# Interface swaps in an antibody Fv against Mediator complex subunit 10

The target is a protein annotated as Mediator complex subunit 10 from Actinomycetota, possibly a single domain of it. The site is mostly helical, combining hydrophobic patches, basic side chains and an acidic loop.

Target sequence: MSTSNEIAQLNQLLSDIKVLMGSLSILDTATLNKDQVSIATALDAINFRVSEINKIVSNLNLRNPTNLMELPINEIWNELSKPNPDTKVLHSLFDDQIDTVRKTALSEILTLSIE

Starting Fv: VH: EVQLVESGGGLIQPGGSLRLSCVVSGFDVSSSRMSWIRQAPGKGLEWVSVIGSRGRTYYADSVKGRFTISRDSSQNTLYLQMNSLRAEDTAVYYCARAHFFPDAWGQGTLVTVSS VL: DIQMTQSPSPLSASVGDRVTITCQASQDILIFLNWYQQKPGKAPKLLIHDSNTLAAGVPSRFSGSGSGTDFTFTISSLQPEDIATYYCQQDLSYETTFGGGTKVEIK

Here is the predicted structure of the unmutated complex.
Amino acid sequence: MSTSNEIAQLNQLLSDIKVLMGSLSILDTATLNKDQVSIATALDAINFRVSEINKIVSNLNLRNPTNLMELPINEIWNELSKPNPDTKVLHSLFDDQIDTVRKTALSEILTLSIE
Amino acid sequence: EVQLVESGGGLIQPGGSLRLSCVVSGFDVSSSRMSWIRQAPGKGLEWVSVIGSRGRTYYADSVKGRFTISRDSSQNTLYLQMNSLRAEDTAVYYCARAHFFPDAWGQGTLVTVSS
Amino acid sequence: DIQMTQSPSPLSASVGDRVTITCQASQDILIFLNWYQQKPGKAPKLLIHDSNTLAAGVPSRFSGSGSGTDFTFTISSLQPEDIATYYCQQDLSYETTFGGGTKVEIK
């Protein structure tokens, strides 16, 4: 994978994280309003973005095994597979772990851009 | 809509104790990273404490051992227990939610420590 | 603690001027620096995060740049409503710190 392609994947990862956090905010509002249609739509969007993030993280980890991005994918999938996923659990998993992935991606872009 | 409302400020003598409250709406207080930030009159912003989404707490050196951050999901409220208060603790205290960085702030509550 | 040194403070400029505020970190914080605007009697408002990314709804006359220890915040054409105090904040980890602030005044 070329440096240019790796930076493109890192930027796509950051974009996907931004969309994921937006979908989580929509889920929060929908849950407060007891809006079952919006809840289902937000969960579908979250599922899709988690899958896209996992694909990119997995590919980047194969490329750079010395700077692995840790994503608790099994914990995320376990919660999302429930009939009624808990927004508190999702927030906890995303706020701490996804922020670490975001910061690692930003740091790697900086490193690659210098050289 | 996301709202944060601080209360519990007032006038207290040095060595006294005070508990600040921050009632949040639009999200669950226990699912998000929450911070206290203070501003002495006419001075700049100073971070005080943070509680992470998994419950880990961090404190500025100036308040460590004297202040305790906590939260109560059943009342959707963030707390700051302030003990052994000093004149330099005089400030407006803000609570803030962080999705990576403080993106929603309350309007603050004033704490004045003087004899 | 990571110390954040902000300059100038205060700063006076005319409407339409290009305004530049700098922020220096005591150690490498990569790009994890945010900029806030605070008007009198109000809570701070996020303008820029991660050195150079505008928050939603922030006018394009605001910009940021820098990495490592040296960061710059710019207002390309100062407007009357931009009278405020501006703060930088390092956000490398949970133990964040703010700069001392730069009060921007109209001449």

All structures and binding effects described here are computed predictions, not measurements. Numbering is sequential along each chain. Binder residues carry the prefix VH or VL, and unprefixed residues belong to the target. Each candidate is compared with the reference, the best design so far, initially the starting Fv.

## VH S30→P and VL D91→Y

Relative to the reference, VH S30→P with VL D91→Y greatly weakens the predicted association. Beforehand, VH S30 in CDR-H1 grazes K88, and VL D91 in CDR-L3 makes a backbone hydrogen bond to K103. The candidate cannot be placed reliably on the target, and this comparison does not separate the swaps.

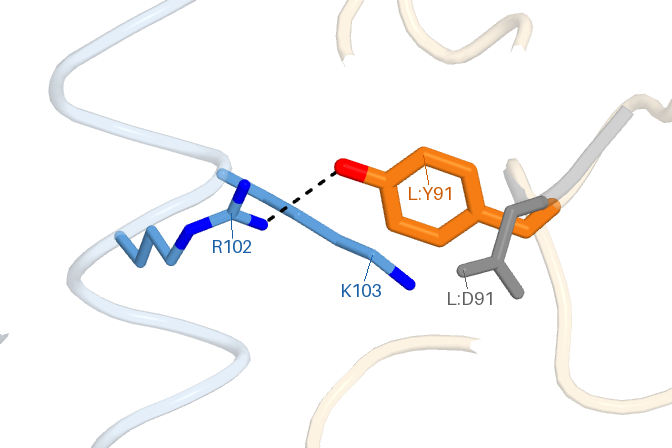
VL D91→Y beside R102 and K103, with the old side chain gray, the new one orange and target residues blue. Dashes in these pictures mark polar contacts in a single prediction; the discussion ignores those that don't recur across predictions.

## VH R54→K

When VH R54→K is introduced, predicted binding improves. This CDR-H2 position gives up a salt bridge with D96 and rests against S92 instead. D96 now pairs with VH R33 and contacts VL Y94 more closely, while VH S31 gains a hydrogen bond to target D28. The benefit may come from this rearrangement, and the candidate becomes the reference.

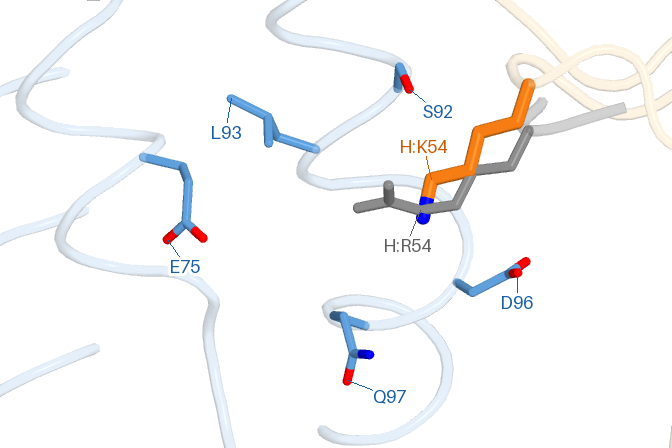
VH R54→K with S92, L93, D96 and Q97.

## VH S31→H and VL L30→I

The modelled interaction of the VH S31→H, VL L30→I candidate gains strength over the reference. Histidine keeps serine's hydrogen bond to target D28 and backbone hydrogen bond to H91, adds another bond to H91, and spreads across target D28, T87 and K88. In CDR-L1, VL I30 settles against S107, which leucine only brushes. The fuller contact plausibly outweighs a lost salt bridge between VH D28 and K88. Both swaps are kept.

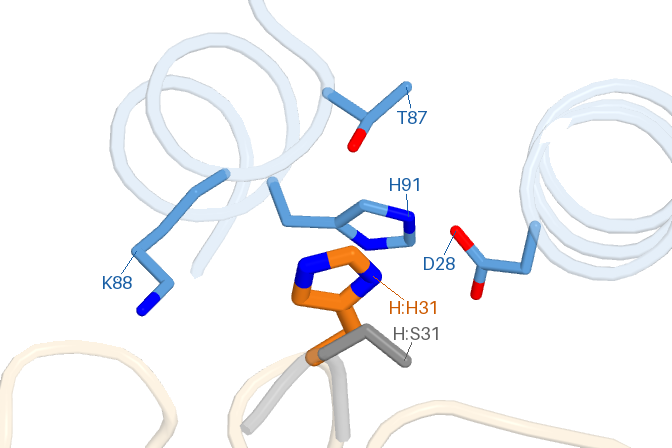
VH S31→H among target D28, T87, K88 and H91.

## VH R33→Y and VH F100→Y

For VH R33→Y with VH F100→Y, the computed result is a large loss of binding. In the reference, VH R33 forms salt bridges with D96 and D99, and VH F100 in CDR-H3 lies against I17, M21, D99 and R102. No dependable complex emerges. Removing the positive charge or pushing a hydroxyl into a partly hydrophobic patch could each be responsible.

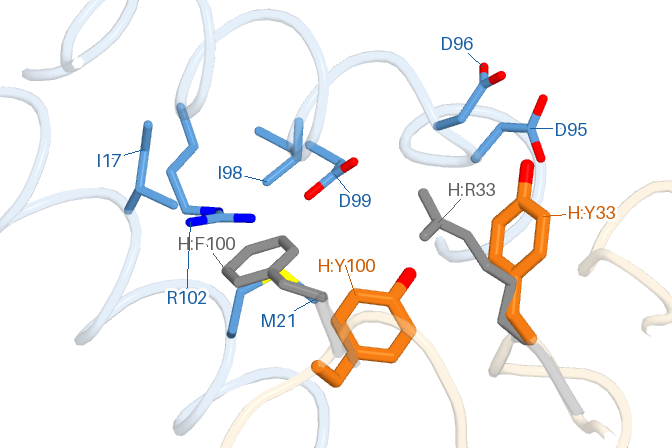
VH F100→Y and VH R33→Y with I17, M21, D96, D99 and R102.

## VL I31→F

The key point about VL I31→F is that it sharply weakens the predicted interaction. Isoleucine fits against L106 and L110, whereas the phenylalanine candidate has no trustworthy binding geometry. Since both side chains are hydrophobic, the ring is probably too bulky or poorly shaped for this helix face.

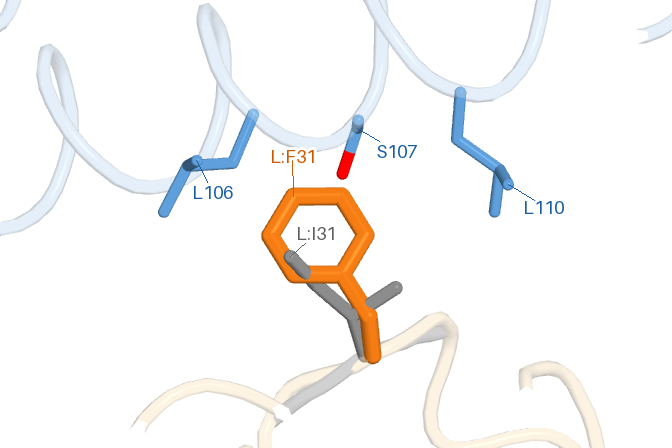
VL I31→F overlaid on the reference pose, beside L106, S107 and L110.

## VH S53→G

Compared with the reference, VH S53→G weakens the modelled association. Glycine retains the backbone hydrogen bond to D95 but lacks the one from serine's side chain, and VH H31 loses its backbone bond to H91. This CDR-H2 position seems to need a side chain, either for contact or to restrain the loop.

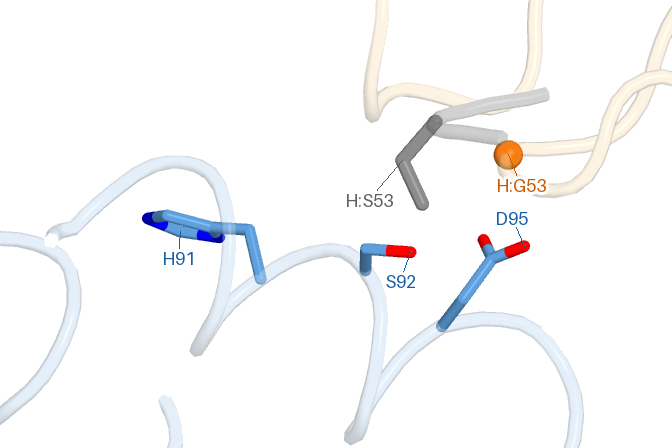
VH S53→G near H91, S92 and D95.

## VH K54→Q, VL D50→N and VL Y94→S

When VH K54→Q, VL D50→N and VL Y94→S enter together, predicted binding is much weaker. Previously, VH K54 contacts S92 and D95, VL D50 in CDR-L2 pairs with R102 and touches L106, and VL Y94 both packs against and hydrogen-bonds to D96. The candidate's placement is uncertain, so the loss could reflect either missing charge, the missing ring, or their combination.

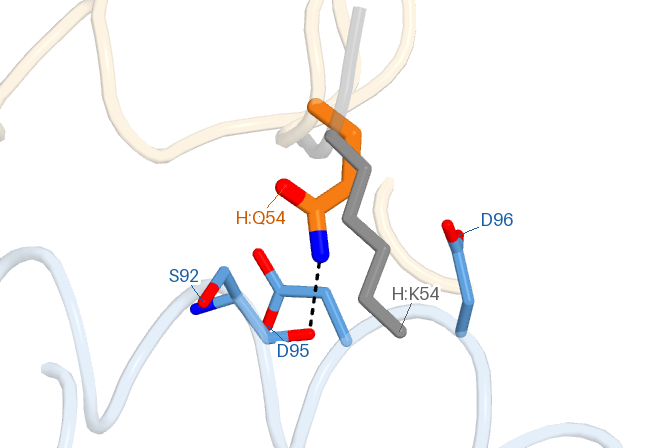
VH K54→Q near S92, D95 and D96.

## VL I30→V and VL D50→F

With VL I30→V and VL D50→F, the computed interaction loses considerable strength. Valine shortens the side chain facing S107, and phenylalanine cannot form the salt bridge with R102. No reliable structure shows the new contacts. Both candidates lacking VL D50 fare badly, suggesting that its charge matters, although neither isolates it.

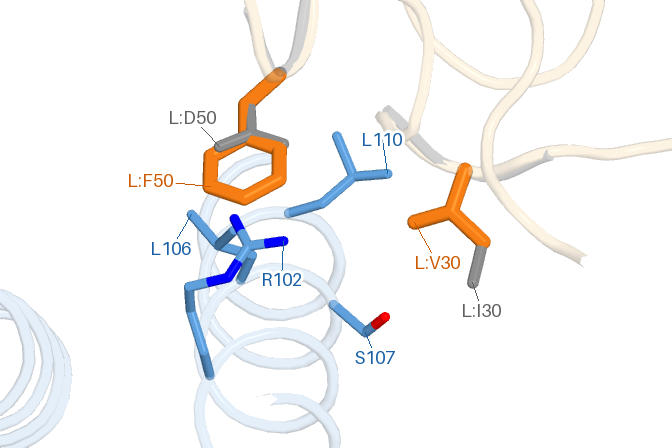
VL D50→F and VL I30→V overlaid on the reference pose, with R102, L106, S107 and L110.

## VH G52→T and VH S53→V

Binding is modelled for VH G52→T with VH S53→V, and the result is a gain. Threonine, like glycine, only skims D95. Valine loses serine's side-chain hydrogen bond but keeps the backbone bond to D95 and nestles against H91, S92 and D95. Nearby, VH R56 gains a salt bridge with D96. Packing, which glycine cannot supply at VH position 53, may substitute for the hydroxyl, though credit cannot be divided. Both swaps carry forward.

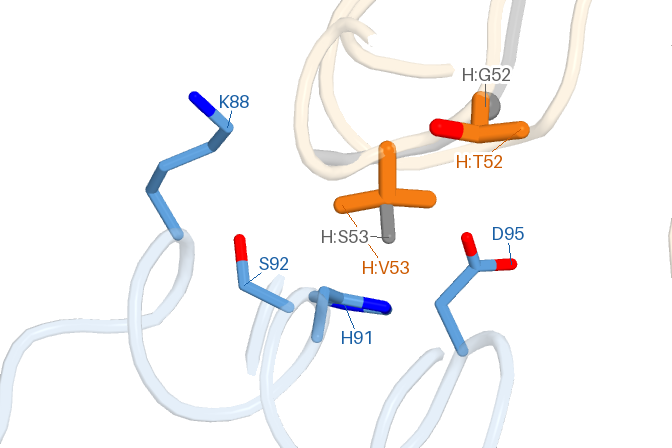
VH S53→V and VH G52→T with K88, H91, S92 and D95.

## VL D91→Y

On its own, VL D91→Y leaves predicted binding about the same. Tyrosine preserves the backbone bond to K103, hydrogen-bonds to R102 and lies along both residues. VH K54 gains a bond to the S92 backbone, but VH F100 loses contact with I17, perhaps offsetting the additions. The swap is not kept. Its tolerance points toward VH S30→P in the earlier paired loss, although the reference has since changed.

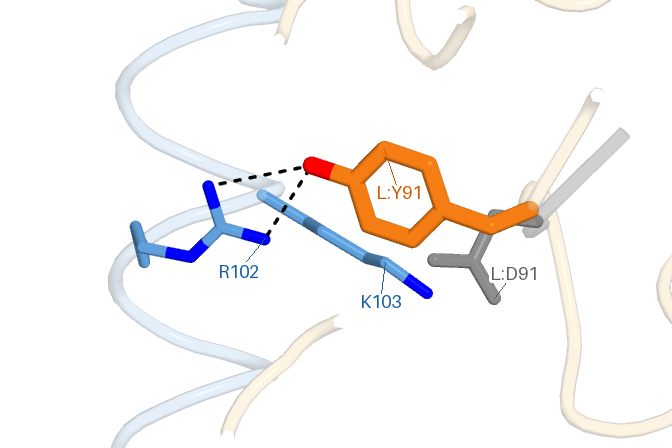
VL D91→Y with R102 and K103.

## VH S32→K, VH H99→I and VL I31→V

Relative to the reference, VH S32→K, VH H99→I and VL I31→V together strengthen the predicted association. VH K32 just reaches S25 and H91, where serine has no stable contact. VH I99 trades histidine's glancing contact with S25 for hydrophobic packing against M21, a plausible but unisolated contributor. VL V31 keeps L110 while releasing L106, and VH K54 gains hydrogen bonds to the S92 and D95 backbones. This candidate becomes the reference.

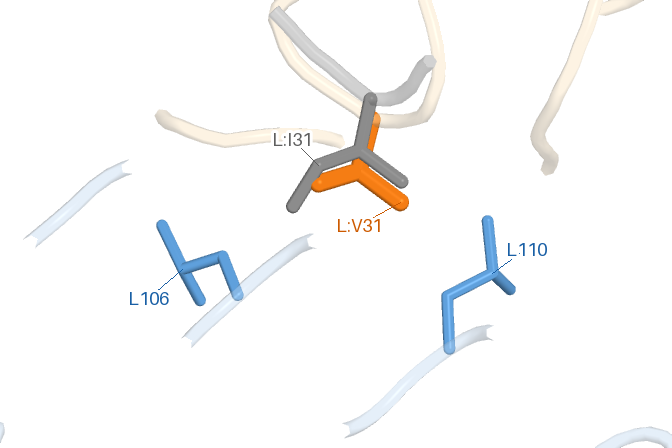
VL I31→V beside L106 and L110.

## VH R33→K and VL L92→K

When VH R33→K and VL L92→K are introduced, computed binding is essentially unchanged. VH K33 maintains the salt bridge with D99, suggesting that either basic residue can serve. VL K92 maintains the backbone hydrogen bond to K103. The reference stands.

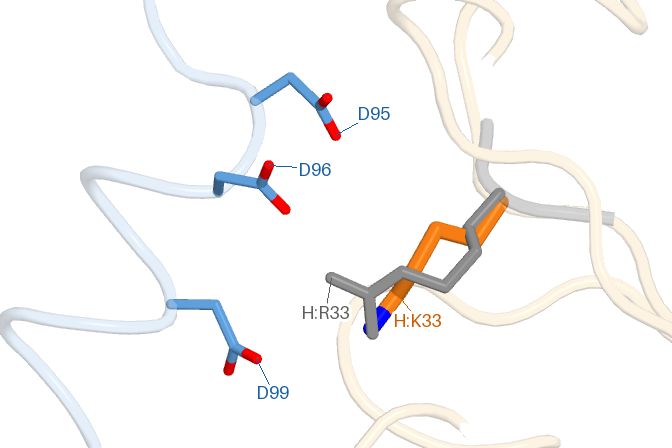
VH R33→K near D95, D96 and D99.

## VL L92→D

The predicted interaction of the VL L92→D candidate roughly keeps the strength of the reference. The backbone hydrogen bond to K103 gives way to marginal contact, and no salt bridge forms despite the complementary charges. This position appears to contribute little, and leucine stays.

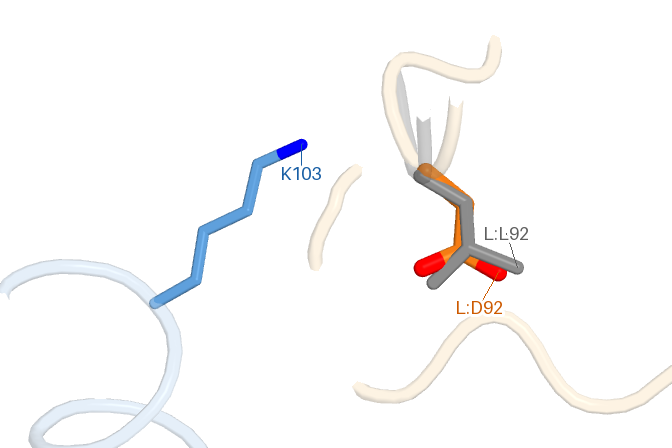
VL L92→D beside K103.

## VH R33→K, VH P102→I and VL N52→S

For VH R33→K, VH P102→I and VL N52→S, the modelled result is near parity with the reference. Here lysine only grazes D99, so the full salt bridge may be dispensable while a positive charge remains nearby. Neither other position steadily contacts the target before or after. None of the swaps is retained.

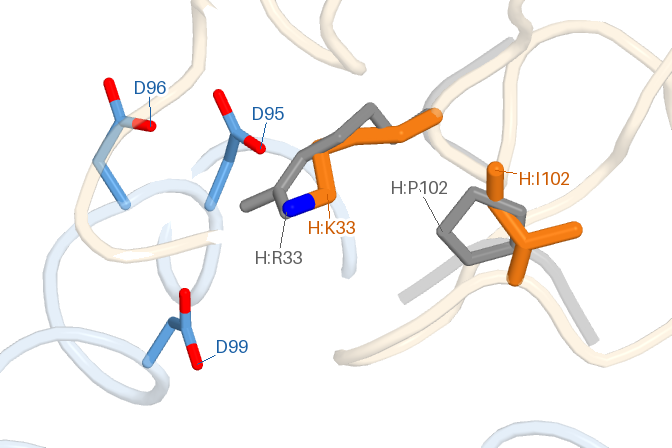
VH R33→K and VH P102→I, shown with D95, D96 and D99.

## VH T52→I, VH F100→I and VH F101→Y

The main finding for VH T52→I, VH F100→I and VH F101→Y is a weaker predicted interaction. VH F100 spans I17, M21, I98, D99 and R102, but isoleucine retains only R102, which is the likeliest cause. VH I52 remains peripheral to D95, VH Y101 loses a faint contact with R102, and VH K54 loses its bond to the D95 backbone.

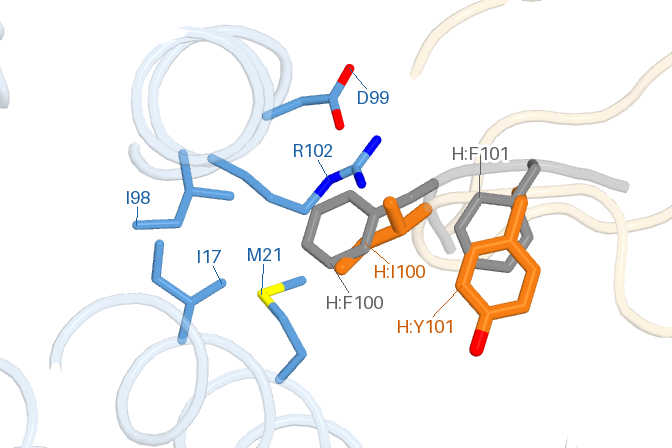
VH F100→I and VH F101→Y with I17, M21, I98, D99 and R102.

## VH S30→A and VH F100→G

Against the same reference, VH S30→A with VH F100→G weakens the computed association. Alanine removes a hydrogen bond to K88, and glycine leaves only slight contact with D99 and R102. VH I99 also parts from M21, VL V31 from L110, and VH K54 from the D95 backbone. The ring may therefore help seat the wider interface, though both swaps could contribute.

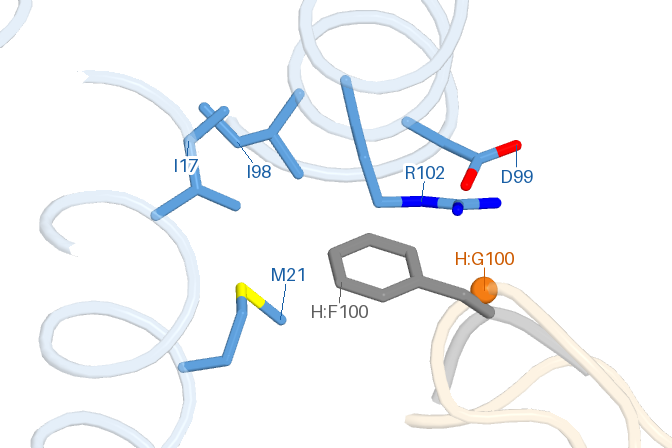
VH F100→G with I17, M21, I98, D99 and R102.

## VH R33→T, VL F32→D and VL L92→Q

When VH R33→T, VL F32→D and VL L92→Q are introduced, predicted binding is weakened. Threonine forfeits the D99 salt bridge, VL D32 keeps K103 but loses hydrophobic L106, and VL Q92 preserves the backbone bond to K103. VH K54 exchanges a hydrogen bond for a salt bridge with D95, while VL V31 leaves L110 and VL Y94 loses its bond to D96. Lost charge pairing and lost packing are both plausible causes.

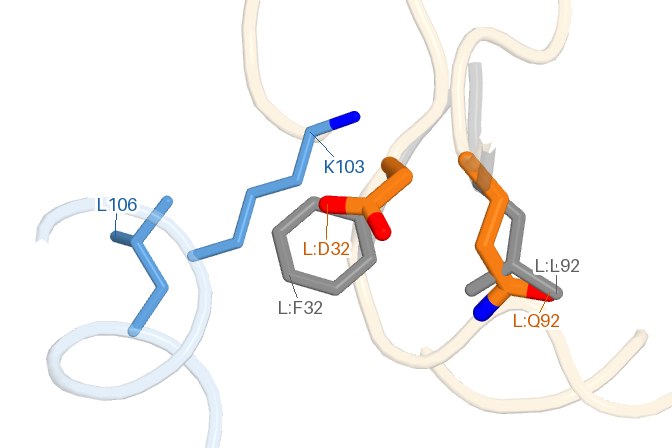
VL F32→D and VL L92→Q near K103 and L106.

## Final design and target preferences

The best design combines VH S31→H, VH S32→K, VH G52→T, VH S53→V, VH R54→K, VH H99→I, VL L30→I and VL I31→V. It is predicted to bind far better than the starting Fv, with a confidently modelled interface.

Final Fv: VH: EVQLVESGGGLIQPGGSLRLSCVVSGFDVSHKRMSWIRQAPGKGLEWVSVITVKGRTYYADSVKGRFTISRDSSQNTLYLQMNSLRAEDTAVYYCARAIFFPDAWGQGTLVTVSS VL: DIQMTQSPSPLSASVGDRVTITCQASQDIIVFLNWYQQKPGKAPKLLIHDSNTLAAGVPSRFSGSGSGTDFTFTISSLQPEDIATYYCQQDLSYETTFGGGTKVEIK

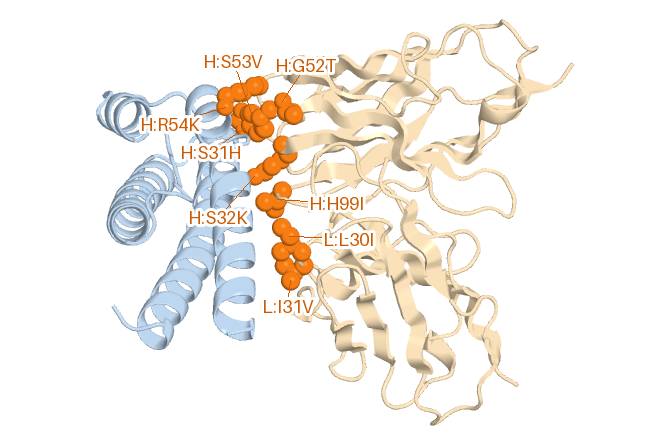
The final complex, with the target pale blue, the binder pale orange and side chains that differ from the start as orange spheres.

The predictions favor phenylalanine at VH position 100 over I17, M21 and I98, with VH I99 alongside. Around H91 and the acidic loop, they favor hydrogen-bonding VH H31, compact VH V53, lysine over arginine at VH position 54, a basic residue at VH position 33, and VL Y94 facing D96. Along the helix from R102 to L110, they favor acidic VL D50, aromatic VL F32 and modest branched side chains at VL positions 30 and 31. VL positions 91 and 92 tolerate change without evident benefit.

Single swaps argue against phenylalanine at VL position 31 and glycine at VH position 53. Combined swaps argue, less directly, against proline at VH position 30, replacing VH F100 or VL F32, and removing the charge of VH R33 or VL D50.